The target is an L,D-TPase catalytic domain-containing protein from Negativicutes, or possibly one domain of it.

Target sequence: MGQRTLTLEMGVLTFRDGAGNVIATFKAATGKWGATDPTVENIGPCPPGTYTLYPSEVTGGTAVSFVERNLIAHENWGLYRAPLHPNAGTDTFGRDGFFLHGGLMSPLFFHGSAGCINVGTPWDAELFPLILQSGDPILVIVSKYPNEWSTKPAWDVYIG

Starting minibinder: MSEKLAKSTKELIDKYGDKFGYEELRDVVKESYDIVKDIAERNPNDDQEKVEEFLEDLEELYEKIEEKIEELENQ

Modelled complex:
């Protein structure tokens, strides 16, 4: 059985098992709303290319950490967070610090991301347990963004 | 109520400072209550005593936000 994958394309994150079967799909945002240029630090979406996610690096999953990180510290990574490690050949344009995480969807908290892939809460509580079913690394594939693509359309139903 | 939670919530209210802001904050508090309750029921590694304190704090906060919304509706 091959490597499990997460593919981000057009605001949809697709989780596949090692045989290539689709296990689940999620809406996902990346970058600040309206931002399409992956070269702009802290504004643009996660740079296209491939990344590795290690299940052992997933953090969160407790109610206490949820309250402390989201409601007290206002860090808004939802229930779970994991680093995305750029693979060789992925051009990050000098940017770093990419994560896959959840987040509260209220306009008070959700303004897109600084370049992370945000699946929103409670959907991180569905995705991350799937990730944690195996310790095997996951290949994360970020597709090229078309011109004028906006990270907002995937989340318009939650945000005015 | 936890002093840290009350302070952080006040900062959000002050930032958005109107009825819309309070209604959005009320919705976040309700959603957060449901999330905290659901996780704690399923996660044995949570500090259940602290979870119970947070749930009580969120209930109290919800009621205070409701009172503030009522006040704004009566202006």
């Amino acid at each position: 059985m091959g490597q499990r994958t997460l593919t981000l394309e057009m605001g949809v994150l697709t989780f596949r098992d090692g045989a290539g079967n689709v296990i689940a799909t999620f809406k996902a945002a990346t970058g600040k709303w309206g931002a399409t240029d992956p070269t702009v630090e802290n504004i643009g979406p996660c740079p296209p290319g491939t990344y590795t996610l290690y299940p052992s690096e997933v953090t969160g999953g407790t109610a206490v950490s949820f309250v402390e990180r989201n409601l007290i510290a206002h860090e808004n990574w939802g229930l779970y967070r994991a680093p995305l490690h750029p693979n060789a050949g992925t051009d990050t344009f000098g940017r770093d610090g990419f994560f896959l995480h959840g987040g509260l969807m209220s306009p008070l908290f959700f303004h897109g991301s600084a370049g992370c892939i945000n699946v929103g809460t409670p959907w991180d509580a569905e995705l991350f347990p799937l990730i944690l079913q195996s310790g095997d690394p996951i290949l994360v594939i970020v597709s090229k963004y078309p011109n004028e693509w906006s990270t907002k359309p995937a989340w318009d139903v939650y945000i005015g | 109520m936890s002093e840290k939670l009350a302070k952080s919530t006040k900062e959000l209210i002050d930032k958005y400072g109107d009825k819309f802001g309070y209604e959005e904050l009320r919705d976040v508090v309700k959603e957060s209550y449901d999330i905290v309750k659901d996780i704690a029921e399923r996660n044995p590694n949570d500090d259940q005593e602290k979870v119970e304190e947070f749930l009580e704090d969120l209930e109290e906060l919800y009621e205070k936000i409701e009172e503030k919304i009522e006040e704004l509706e009566n202006q």

Every structure and every effect on binding described here was computed, and none was measured.

The first candidate, L5R/Y16F/N43Q, was predicted to bind far more weakly than the starting design. In that design, the binder's L5 and Y16 on helix 1 had rested against the target's L71 and I72, and L108, respectively, while N43, in a loop, hydrogen-bonded to the backbone of the target's G61. The variant had no reliable placement on the target. A charged arginine among hydrophobic side chains was a plausible culprit, though three simultaneous replacements left that unproven.

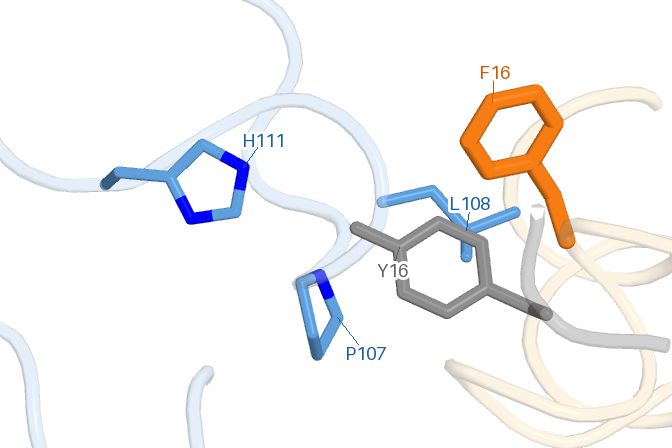
Y16F near the target's P107, L108 and H111, laid onto the earlier design's pose, with the old side chain gray, the new one orange and target residues blue. Each close-up shows one of several predicted models, with close polar atoms joined by dashes; a bond that most other predictions lack is treated as absent in the text.

With L12K/I39F/A40I, the binder appeared in the model to hold the target far less tightly. L12 had lain against the target's H74 and F109. On helix 2, I39 had met the target's T62, A63 and L79, and A40 had grazed A63. No dependable bound structure emerged. Burying a lysine or crowding the surface near A63 could each have been responsible.

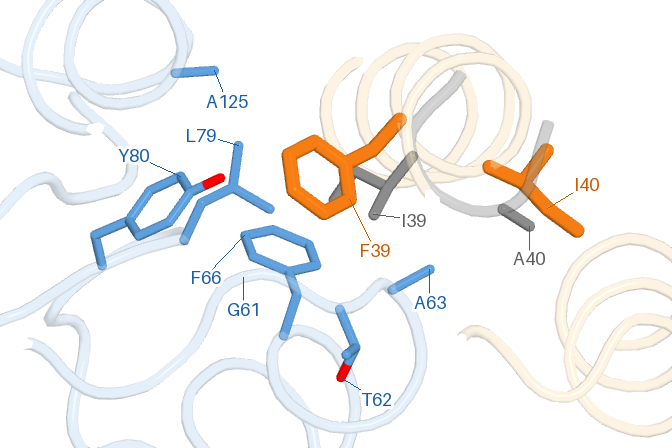
I39F and A40I with the target's G61, T62, A63, F66, L79, Y80 and A125.

E31Y came out as a neutral change in predicted binding. The glutamate on helix 2 had only brushed the target's L104 and T121, whereas tyrosine packed against L104 and hydrogen-bonded to the T121 backbone. Elsewhere, the binder's S8 gained a hydrogen bond to the target's H74, and its F54 reached I72. These additions brought no clear benefit, and the starting design remained the current lead.

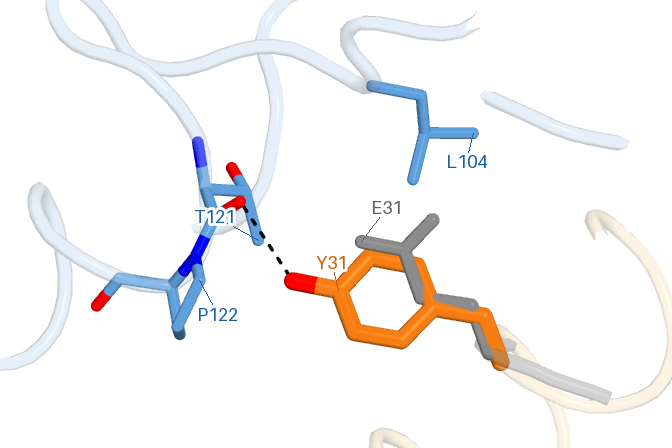
E31Y with the target's L104, T121 and P122.

T9F, on helix 1, raised predicted binding and became the current lead. Threonine had made no consistent contact, and phenylalanine only skimmed the target's L71. The binder's S8 and F54 picked up their extra contacts with H74 and I72 again, but those had also accompanied the neutral E31Y. The contacts therefore did little to explain the gain.

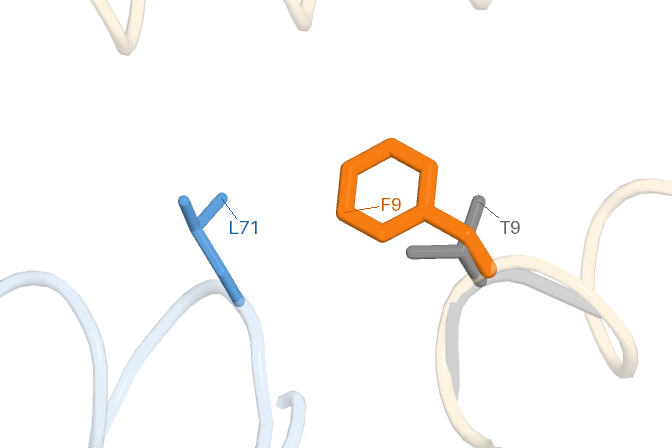
T9F with the target's L71.

E24D, applied to this new lead, yielded a looser binder in the prediction and was dropped. From helix 2, glutamate had hydrogen-bonded to the target's S106 and lain along P107 and L108. Aspartate kept only L108, and the binder's F54 also lost touch with I72. Since the charge was unchanged, the likely problem was reach: aspartate is one carbon shorter.

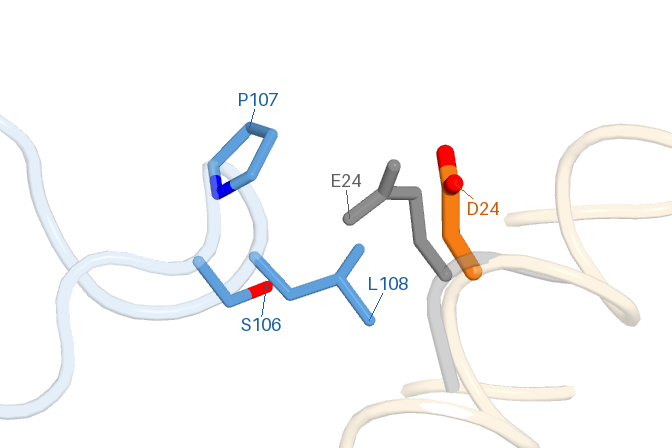
E24D with the target's S106, P107 and L108.

By the model's reckoning, I35F made a stronger binder than the current lead, and it was kept alongside T9F. Isoleucine on helix 2 had touched the target's F66, L79 and T121. Phenylalanine retained all three and added P122 and A125. The larger ring probably filled a mostly hydrophobic space that isoleucine had left partly empty.

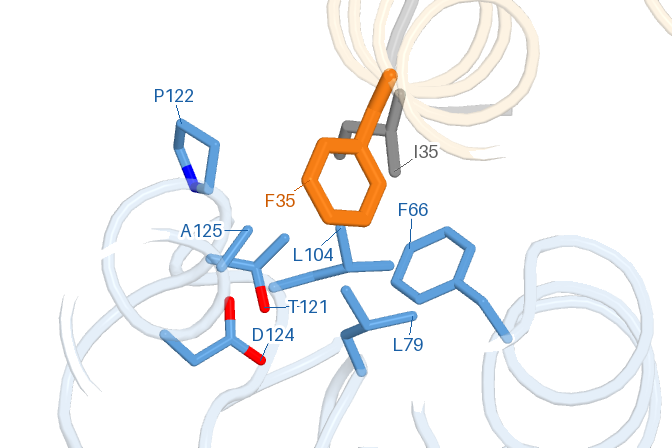
I35F with the target's F66, L79, L104, T121, P122, D124 and A125.

All told, the S32N variant was expected to bind more weakly, so serine stayed. Both side chains sat against the target's L71 from helix 2, and the contacts alone did not account for the loss. One possibility was that a larger polar group had to shed water beside a leucine that could offer it no side-chain hydrogen bond.

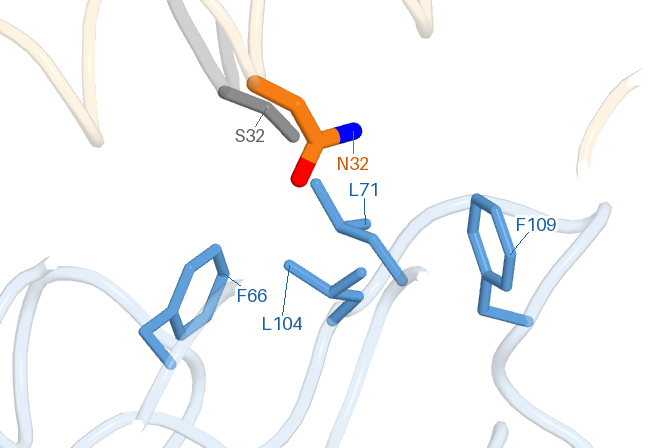
S32N with the target's F66, L71, L104 and F109.

With Y16F alone, the binder was predicted to grip about as tightly as before, and the replacement was not adopted. Either ring leaned on the target's L108, suggesting that the tyrosine hydroxyl mattered little here. It also pointed toward L5R, N43Q or the combination as the trouble in the first candidate.

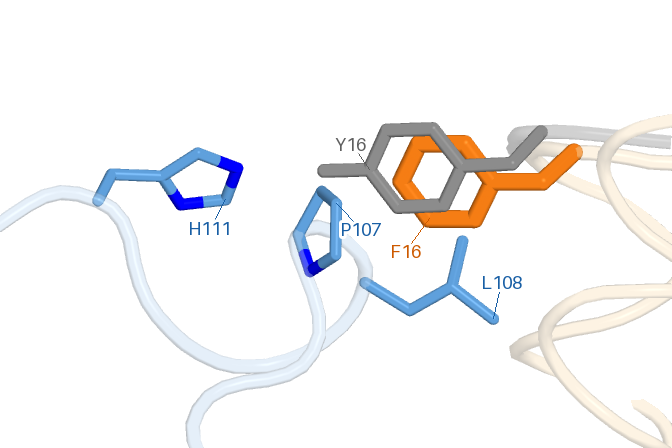
Y16F with the target's P107, L108 and H111.

D46F was a large computed setback. In the loop before helix 3, aspartate had nestled against the target's T62 and A63 and hydrogen-bonded to the backbone of A63 and V64. With phenylalanine, the model could not settle on a binding position. A carboxylate is well suited to the exposed backbone NH groups at the start of a helix, where these target residues sit, so the ring probably removed an anchor.

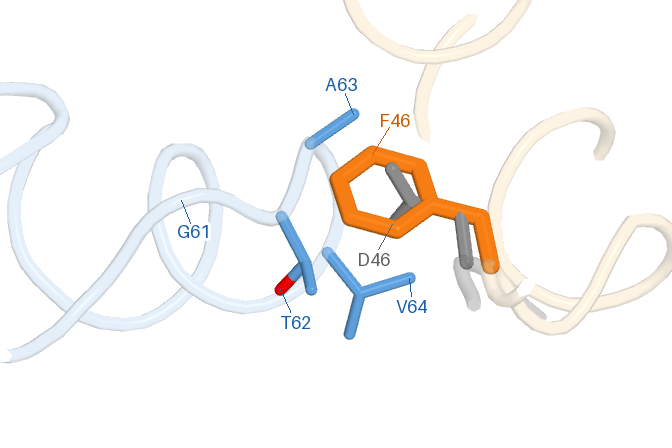
D46F laid onto the earlier design's pose, with the target's G61, T62, A63 and V64.

E24R/I39V/D46Y sent predicted binding far below the current lead. It altered the binder's contacts with the target's S106–L108 stretch, with the patch around L79, and with the A63/V64 backbone, and left no trustworthy complex. Given D46F, another ring at position 46 might have been enough, but the individual effects could not be separated.

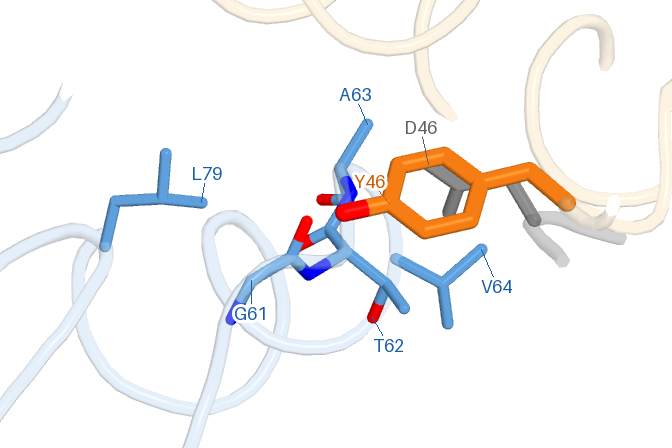
D46Y laid onto the earlier design's pose, with the target's G61, T62, A63, V64 and L79.

F54Y, on helix 3, yielded a binder modelled as roughly equivalent to the current lead, which stayed in place. Phenylalanine had packed against the target's V64, V67, E68 and I72. Tyrosine lost V64, kept the rest and added a hydrogen bond to E68, apparently an even trade.

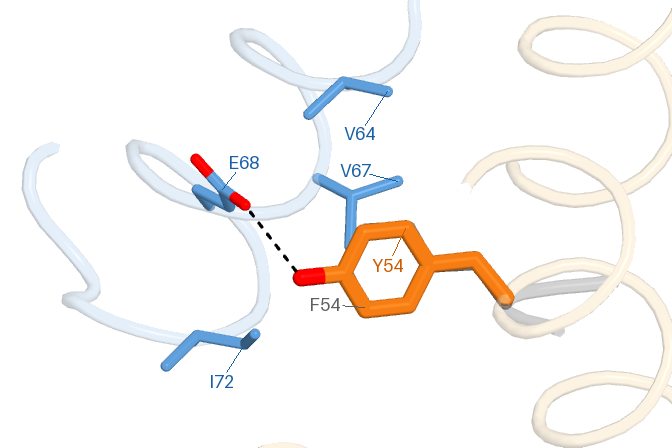
F54Y with the target's V64, V67, E68 and I72.

The model judged S32R/A40Y/L58Y a much weaker binder. S32 had rested on the target's L71, while A40 and helix 3's L58 had made glancing contact with A63 and L71, respectively. The variant found no convincing pose. All three side chains grew, so crowding seemed plausible, as did the cost of a charge beside L71.

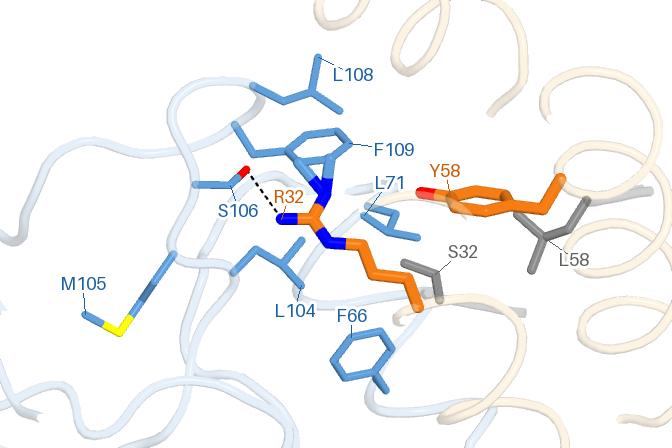
S32R and L58Y with the target's F66, L71, L104, M105, S106, L108 and F109.

Overall, the K4Q variant was predicted to bind about the same and was set aside. Near the start of helix 1, lysine and glutamine both lay against the target's I72. The contact probably depended on the carbon stem they share more than on lysine's charge.

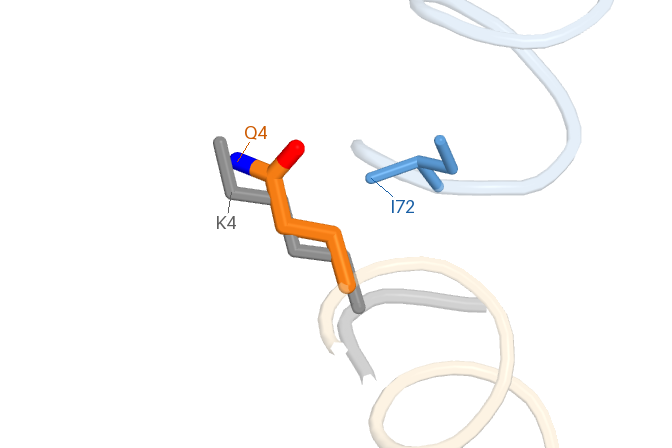
K4Q with the target's I72.

With S8N/G17T/S32A, modelled binding was far less tight. On helix 1, S8 had hydrogen-bonded to the target's L71 backbone and to H74, and packed against I72 and H74. Asparagine kept only the packing on H74. The binder's loop position 17 made no lasting contact before or after, and alanine at 32 had just a faint touch on L71. Losing the serine's hydrogen bonds was the most visible explanation, although S8N was not tested alone.

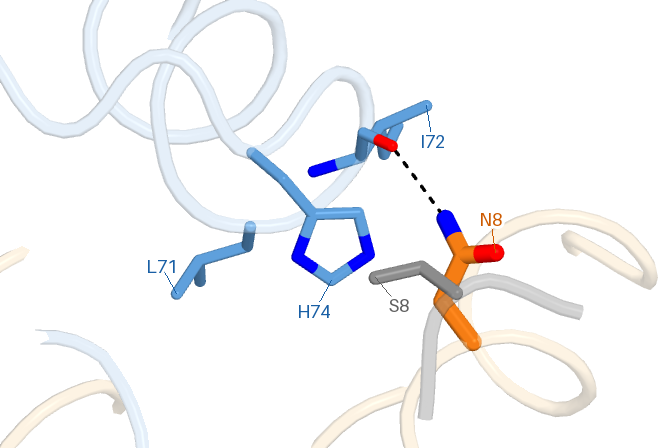
S8N with the target's L71, I72 and H74.

V51F amounted to a major predicted setback. Valine on helix 3 had sat just within reach of the target's A63 and V64, and the phenylalanine variant could not be placed with confidence. Light contact need not mean spare room: the ring may have pushed into the target close to where the binder's D46 attached.

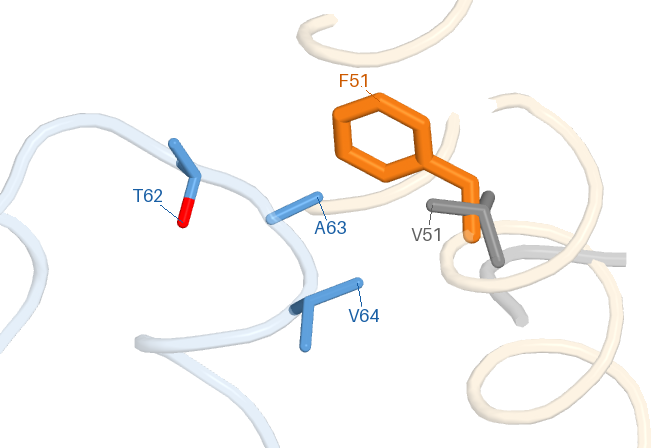
V51F laid onto the earlier design's pose, with the target's T62, A63 and V64.

E31F/I39T/L58F lifted computed binding above the current lead and was carried forward. Where E31 had no stable contact, phenylalanine covered the target's L104, T121 and P122. Threonine at 39 kept A63 and L79 but gave up T62, and F58 turned a graze of L71 into packing on V67 and L71. The binder's L12 also gained L108, and its F20 gained P107 and L108, while F9 and S32 lost L71 and V36 lost F66. Broader hydrophobic coverage may have helped, but no single replacement could claim the credit, especially since a tyrosine ring at 31 had been neutral.

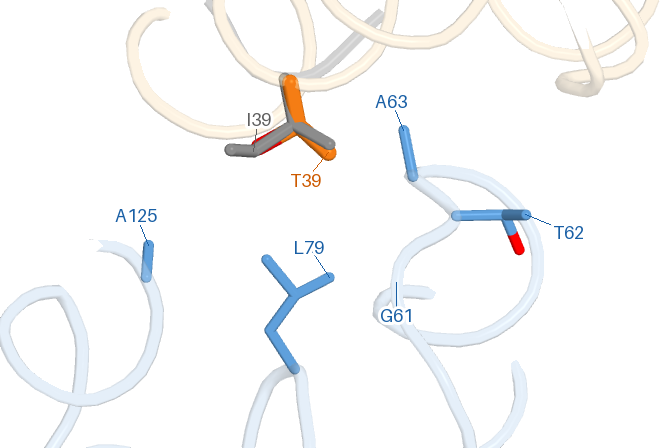
I39T with the target's G61, T62, A63, L79 and A125.

That candidate was the best overall. It carried T9F/E31F/I35F/I39T/L58F, had a confidently modelled interface, and was predicted to bind far better than the starting design.

Final sequence: MSEKLAKSFKELIDKYGDKFGYEELRDVVKFSYDFVKDTAERNPNDDQEKVEEFLEDFEELYEKIEEKIEELENQ

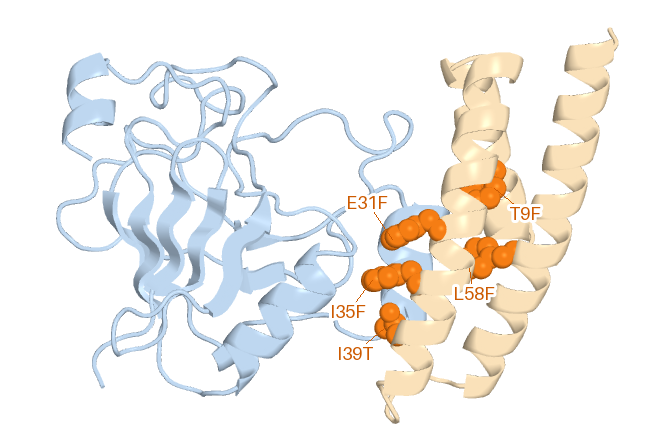
The whole final complex, with the target pale blue, the binder pale orange and side chains that differ from the start as orange spheres.

For this target, the predictions favored broad hydrophobic packing held in place by a few polar contacts. The clearest packing gain was phenylalanine at binder position 35, against the target's F66, L79, T121, P122 and A125. Phenylalanine was also favored at 9, for unclear reasons, and at 31 and 58 in combination with T39. The binder's L5, F54 and F58 covered the target's V64–I72 stretch, while L12, Y16, F20, L25 and V28 covered P107–F109. Either phenylalanine or tyrosine served at 16 and 54, and lysine or glutamine at 4.

Among the binder's polar residues, the predictions favored keeping aspartate at 46 for the A63/V64 backbone, a full-length glutamate at 24 for S106 and, less certainly, serine at 8 for L71 and H74. N43's hydrogen bond to G61 and K50's salt bridge with E68 also persisted, though neither was probed alone. The replacements to avoid were rings at 46 or 51, aspartate at 24 and asparagine at 32. Positive charges at 5, 12, 24 or 32 and extra bulk at 39 or 40 were also suspect, but were only tried in combinations.